# Minibinder mutations against an Arsenicibacter rosenii nucleotidyl transferase domain protein

The target is the polymerase nucleotidyl transferase domain-containing protein from Arsenicibacter rosenii.

Target sequence: MPYGAVVLPPETVSEVFVWNEQRQRLWDSYLCFKRKLRDLLLVDCRYWIDGSFSTKKDNPGDIDIVVLIPYEEFTKNIDQLKLLRRSVADVDCYFVETFPPEHPRYNIAKADELTWYYFFRTDRRKRLKGFIEINW

Starting binder: QDFFDYDDFESEEDIKRAQKRVFRKYRDFFFNQFGVDVDNDSSIRGYAKEFKEVVKLYKKEGLDLSGVPLKELFVKFRRPAKFKEEKEEKENQ

Co-folded model of the target and the binder:
């Protein structure tokens, strides 16, 4: 897998990463989470997928995601996002608020994004690796 | 404008000195907020190492973090770092 975020269509992620029953259960949980989030925000978001789901491990225990959400939708929905974060079993979710470059909060929010990017693109031995990005 | 002025990094020794300065300023914060002695906690030492690498990314992206409260930046950094530590512990069980 290339280093950093690899943008993939959802059908490609399903074809490549869902090869057994456990992975299908995790993928279904992710799709359930995505539907709930889409119903709340009414917009598409960037999803980063990392952890053992994005590896060759046969039976990952959960699916680890970061969702990058534009600040207007984040602020508007913050209480519901807190509830949603815990609403789907097997999905470990964190939210990252994003701002346009001209916004006063851009630098601190971009630092938050780059910190998640750093940890998602490094493995346990601090070697560079890839992780999945889906835009939907 | 304080912890994160990285314009003067010229060598590995300069980076090590900056890392030590960041640790000294965080030491009292960690102890007062979490009861953790930074000098004796190996997970905090690895955490500071990762922070140094992440700061290189901030500098490469040209971010201006002057005026950002130290606590806010620490929270932004700690959450992903703790996530990775917890996942690594689970993988070892």
């Amino acid at each position: 897998m290339p280093y950093g975020a690899v943008v993939l269509p959802p059908e490609t992620v399903s074809e490549v990463f869902v090869w057994n029953e456990q992975r299908q259960r995790l993928w279904d949980s992710y799709l359930c989470f995505k539907r709930k989030l889409r119903d709340l925000l009414l917009v598409d978001c960037r999803y980063w997928i990392d952890g053992s789901f994005s590896t060759k491990k046969d039976n990952p225990g959960d699916i680890d995601i970061v969702v990058l959400i534009p600040y207007e939708e984040f602020t508007k929905n913050i209480d519901q996002l807190k509830l949603l974060r815990r609403s789907v079993a097997d999905v470990d979710c964190y939210f990252v608020e994003t701002f346009p470059p001209e916004h006063p909060r851009y630098n601190i929010a971009k630092a938050d994004e780059l910190t998640w990017y750093y940890f998602f693109r490094t493995d346990r031995r601090k070697r560079l690796k890839g992780f999945i990005e889906i835009n939907w | 404008q304080d912890f994160f002025d990285y314009d003067d990094f010229e060598s590995e020794e300069d980076i090590k000195r900056a890392q030590k300065r960041v640790f000294r300023k965080y030491r009292d914060f960690f102890f007062n907020q979490f009861g953790v002695d930074v000098d004796n906690d190996s997970s905090i030492r690895g955490y500071a190492k990762e922070f140094k690498e992440v700061v290189k990314l901030y500098k490469k992206e040209g971010l201006d973090l002057s005026g950002v409260p130290l606590k806010e930046l620490f929270v932004k950094f700690r959450r992903p770092a703790k996530f990775k530590e917890e996942k690594e512990e689970k993988e070892n069980q």

All structures and binding outcomes here are computed predictions, not measurements.

## The helical face and its polar edge

Trial 1 makes E53I, F77K and E91L in the starting binder. E53 in helix 3 rests on the target's Y118; in helix 4, F77 covers target T115 and F119, while E91 only grazes the target. A large predicted loss follows. No reliable pose emerges, though placing a charged lysine against F119 is a plausible cause.

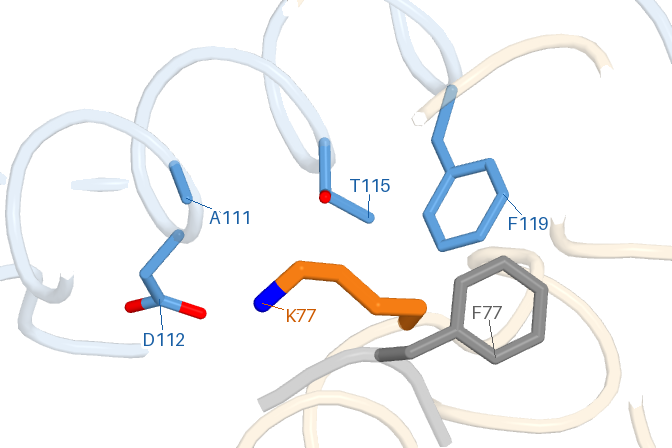
F77K near target T115 and F119, with the old side chain gray, the new one orange and target residues blue. The close-ups each come from a single predicted structure, whose polar contacts are dashed; the description keeps to bonds found in a majority of the models.

Trial 2 combines E50R, E61D, K76G and E91L. E50 forms a salt bridge with the target's K126, E61 lies against its L114, and K76 against its I108 and D112. The predicted loss is large. The binder shifts pose, with D61 reaching target Y117 and R121, while R50 and G76 make only glancing contact. Lost charge pairing and packing may both contribute.

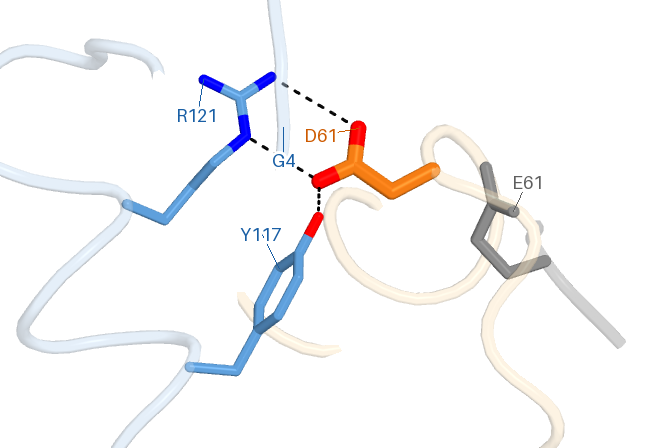
E61D near target Y117 and R121, with the old binder laid onto the new pose.

Trial 3 introduces E50D, F83R and K84R. E50 pairs with target K126, F83 sits against target D64, Y94, W116 and F120, and K84 hydrogen-bonds to the backbone of target T122. This is a predicted gain and becomes the running best. D50 keeps the salt bridge and adds a hydrogen bond to the target's Y118. R83 pairs with target D64 while still touching Y94 and W116, and R84 bonds to the target backbone at F119, T122 and D123. Arginine's flat, donor-rich tip probably suits this aromatic and polar surface, although no mutation is isolated.

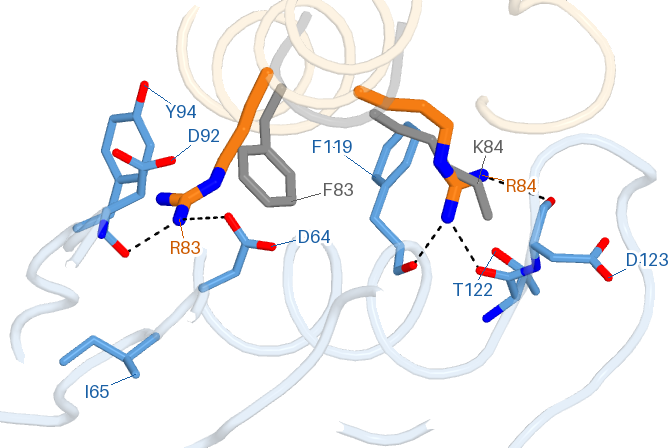
F83R and K84R near target D64, Y94, F119, T122 and D123.

Trial 4 tests D50Y, L65F, R84Y and E91Y. D50 and R84 hold the polar contacts just gained, loop residue L65 touches target N107 and A111, and E91 now pairs with target R124. The outcome is a large predicted loss. The pose is too uncertain to interpret, but the aromatic replacements cannot form salt bridges or match arginine's hydrogen bonding.

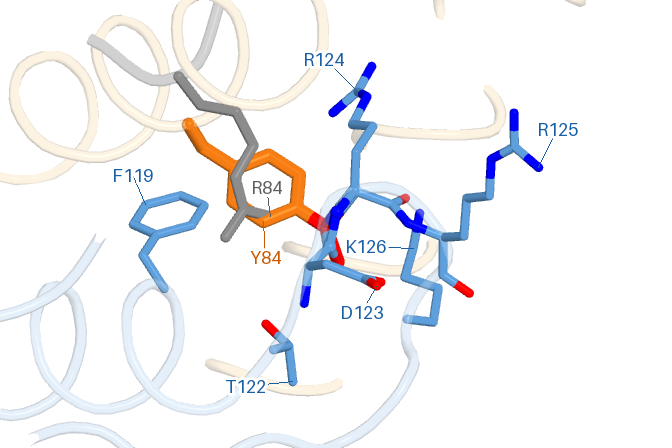
R84Y near target F119, T122, D123 and R124.

## The surface from I108 to K126

Trial 5 makes F29E, I44M, G46S and V54T. F29 and I44 have no persistent target contact, G46 skims the target's K126, and V54 rests on its T115 and Y118. A predicted gain makes this the running best. S46 hydrogen-bonds to target K126, which binder K49 now also touches, and T54 keeps valine's partners. The extra contacts may help, but effects of E29 and M44 on the binder's fold cannot be excluded.

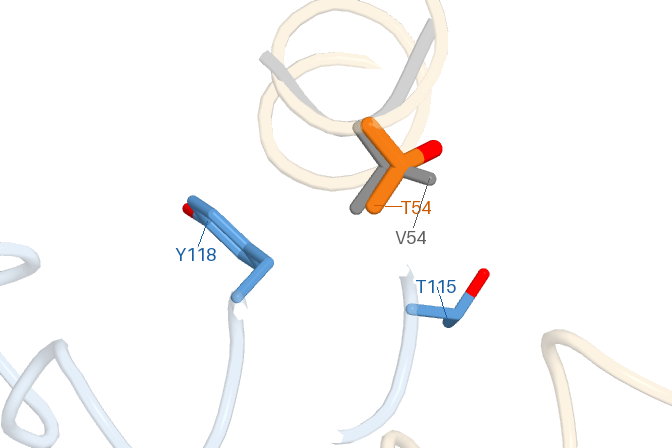
V54T beside target T115 and Y118.

Trial 6 brings L57Q, V68F, P80M and E91Q. On the target, L57 contacts L114 and Y118, V68 contacts I108, P80 contacts T115, W116 and F119, and E91 pairs with R124. The design suffers a large predicted loss. With no dependable pose, one can only suspect that the larger side chains at 68 and 80, or the polar one at 57, fit this nonpolar surface poorly.

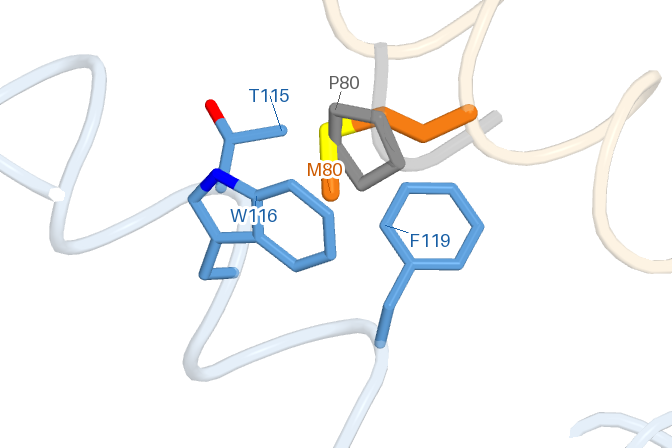
P80M beside target T115, W116 and F119.

Trial 7 changes helix 4 with K76Y, F77I and R79K. K76 touches target I108 and D112 but lies near the like-charged R105. F77 covers target T115 and F119, and R79 engages target F95, D112 and W116. The result is a predicted gain, and the new running best. Y76 and I77 retain their packing partners, while K79 only brushes W116. Binder R83 gains hydrogen bonds to the backbone of target I65 and D92, giving up contacts with target D50, D64 and F120. This repositioning, or relief of the repulsion from R105, may contribute.

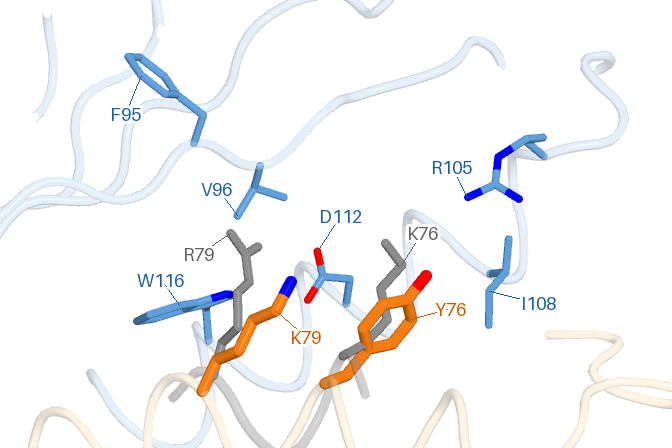
K76Y and R79K near target F95, R105, I108, D112 and W116.

Trial 8 makes D2E, K49R and V75S. Of these binder residues, only K49 consistently meets the target, at K126. The prediction is essentially unchanged, so the running best stands. R49 keeps that contact and the others stay off the interface, which fits the neutral result.

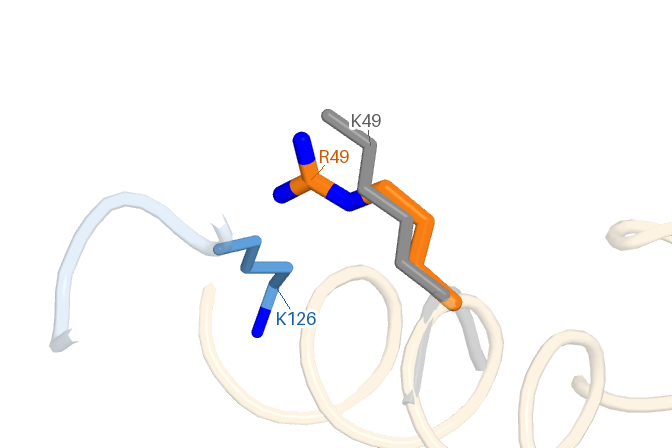
K49R beside target K126.

Trial 9 combines D5S, away from the interface, with the reversions Y76K and I77F. Y76 lies on target I108 and D112, and I77 on target T115 and F119. Neither a predicted gain nor a loss results, and the mutations are not kept. Both restored residues touch the same partners, and K76 again approaches target R105. That repulsion therefore seems an insufficient explanation for trial 7.

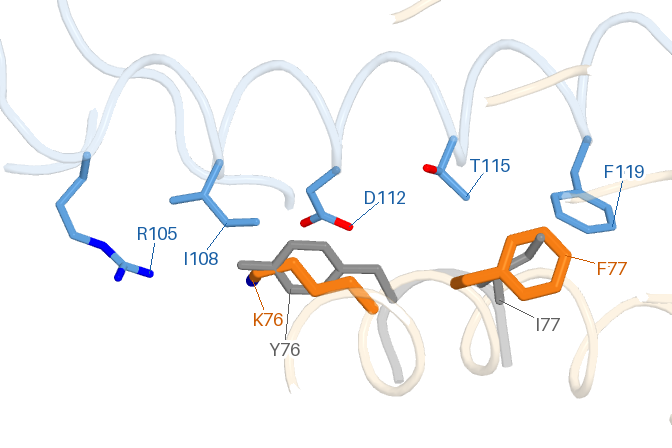
Y76K and I77F near target R105, I108, D112, T115 and F119.

## The strands and loops around W116 and F119

Trial 10 tests K49Y, L57S, L63V and R83H. K49 touches target K126, L57 spans target L114, Y117 and Y118, and L63 meets target K110 and A111. R83 bonds to target I65 and D92. Together the mutations cause a large predicted loss. Y49 and V63 stay in contact, but S57 hardly reaches L114, and H83 keeps only its packing on Y94 and W116. The shorter side chains at 57 and 83 are the likeliest causes.

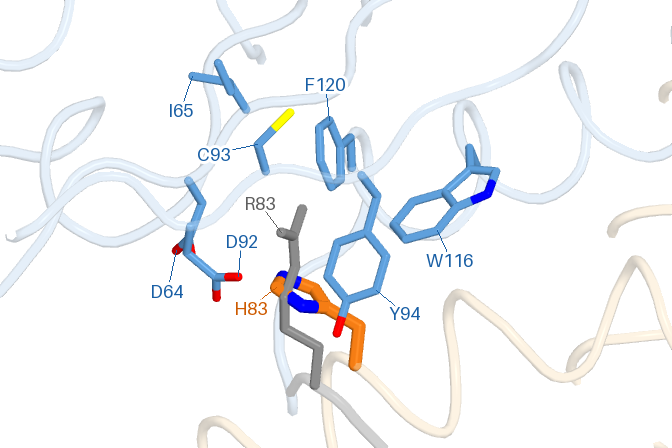
R83H near target I65, D92, Y94 and W116.

Trial 11 joins Q33E, outside the interface, to Y76K and K79R. Y76 contacts target I108 and D112, and K79 grazes target W116. Predicted binding stays about level, leaving the running best in place. K76 keeps tyrosine's partners, and R79 lies against target Y94 and W116. Positions 76 and 79 appear tolerant, and the source of the gain in trial 7 remains unresolved.

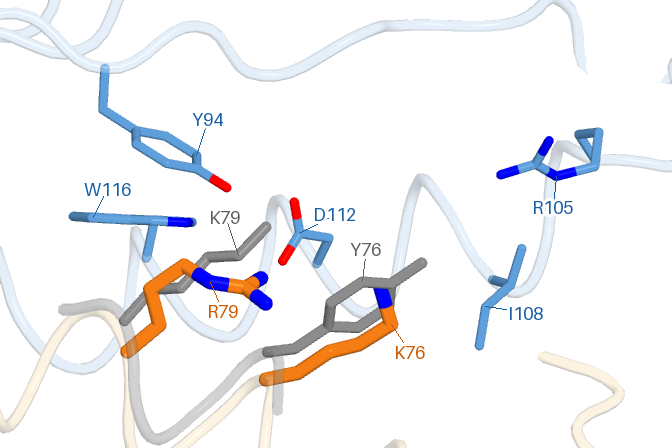
Y76K and K79R near target Y94, I108, D112 and W116.

Trial 12 makes L57M, K79R, A81S and R84N. L57 spans target L114, Y117 and Y118, K79 skims W116, A81 touches F119, and R84 grips the target backbone at F119, T122 and D123. Here the predicted loss is large. N84 has no lasting contact, M57 keeps only L114, S81 nearly leaves F119, and binder S46 and K49 release target K126. R79 pairs with target D112 and was tolerated in trial 11, so the other mutations are more suspect.

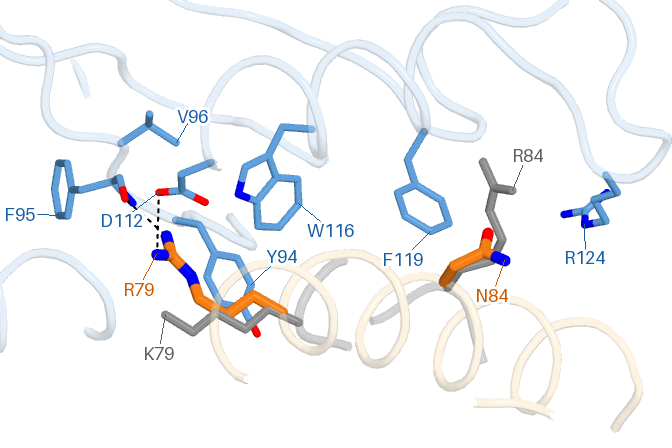
R84N and K79R near target Y94, D112, F119 and R124.

Trial 13 introduces D50V, D64S and E72K. Binder D50 bonds to target Y118 and K126, the backbone of binder D64 bonds to target N107, and E72 touches target I108. The set yields a large predicted loss. No pose can be trusted, but valine cannot make aspartate's polar bonds, and each mutation makes the binder more positive near basic target residues.

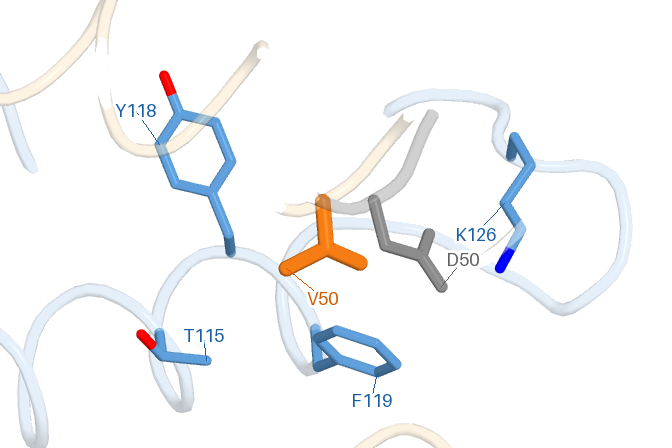
D50V near target Y118, F119 and K126.

Trial 14 tests Y58D, A81L and R83Y. Y58 rests on target A111 and L114 and hydrogen-bonds to T115, A81 touches target F119, and R83 pairs with target D92. A large loss is predicted. D58 bonds to target Y118 instead, and L81 leaves the interface. Y83 lies among the target's aromatic residues and bonds to its D64, but no longer reaches D92. Binder S46 and K49 also lose target K126, suggesting that helix 3 slips.

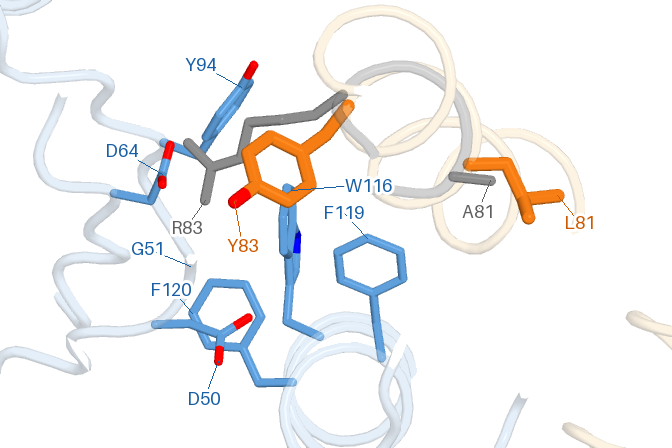
R83Y and A81L near target D64, Y94, W116, F119 and F120.

Trial 15 combines D50R, Y76K and R84K. D50 pairs with target K126, Y76 lies on target I108 and D112, and R84 bonds to the target backbone at F119, T122 and D123. The mutations bring a large predicted loss. R50 sets a positive charge beside K126, and K84 keeps only the bond to F119. Since Y76K was tolerated earlier, these changes probably account for the result.

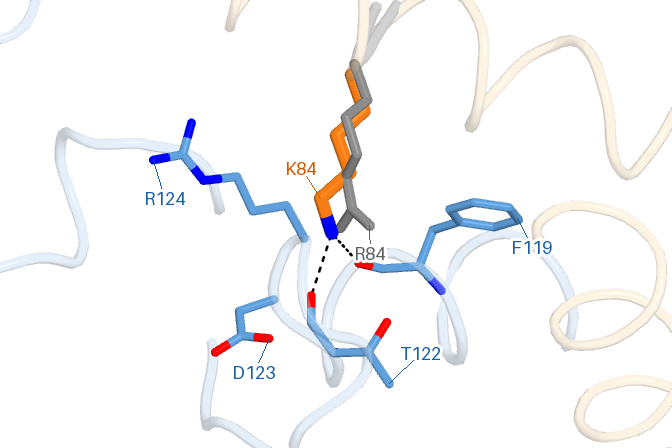
R84K near target F119, T122, D123 and R124.

Trial 16 makes E53A, L65F, R83K and K87E. E53 touches target Y118, L65 touches target N107 and A111, R83 bonds to target I65 and D92, and K87 forms salt bridges with the target's D62, D64 and D92. The predicted effect is a large loss. A53 and F65 keep their partners, and K83 forms salt bridges but lacks the backbone bonds. E87 faces the acidic cluster with a like charge, the most evident liability.

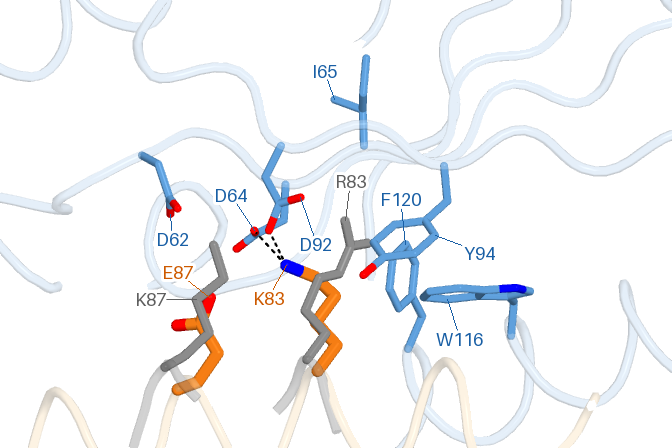
R83K and K87E near target D62, D64, I65 and D92.

## What the target wants from a binder

The best design overall comes from trial 7 and carries the mutations of trials 3, 5 and 7, for a large predicted gain over the start and a confidently modelled interface.

Final binder: QDFFDYDDFESEEDIKRAQKRVFRKYRDEFFNQFGVDVDNDSSMRSYAKDFKETVKLYKKEGLDLSGVPLKELFVYIRKPAKRREEKEEKENQ

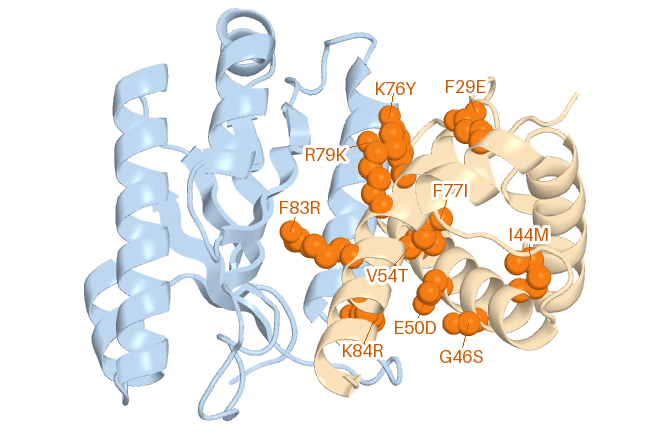
The final complex, with the target pale blue, the binder pale orange and side chains that differ from the start as orange spheres.

The predictions favor close packing along the target helix from I108 to F119, supplied by binder T54, L57, Y58, L63, L65, V68, P80 and A81, with isoleucine or phenylalanine at 77. Positions 76 and 79 appear more permissive.

Around this core, they favor complementary charges and hydrogen bonds. An acid at binder position 50, supported by serine at 46, suits the target's K126. Arginine at 83 and lysine at 87 suit its acidic D62, D64 and D92 cluster, and arginine at 84 suits the backbone from F119 to D123. Glutamates at 88 and 91 meet target R124 and K57.

The predictions disfavor losing the acid at 50, reversing the charge at 87, replacing arginine at 83 or 84, and putting charged or small polar residues at 57, 58 or 77. Because every trial changes several residues, these preferences remain inferences from combinations.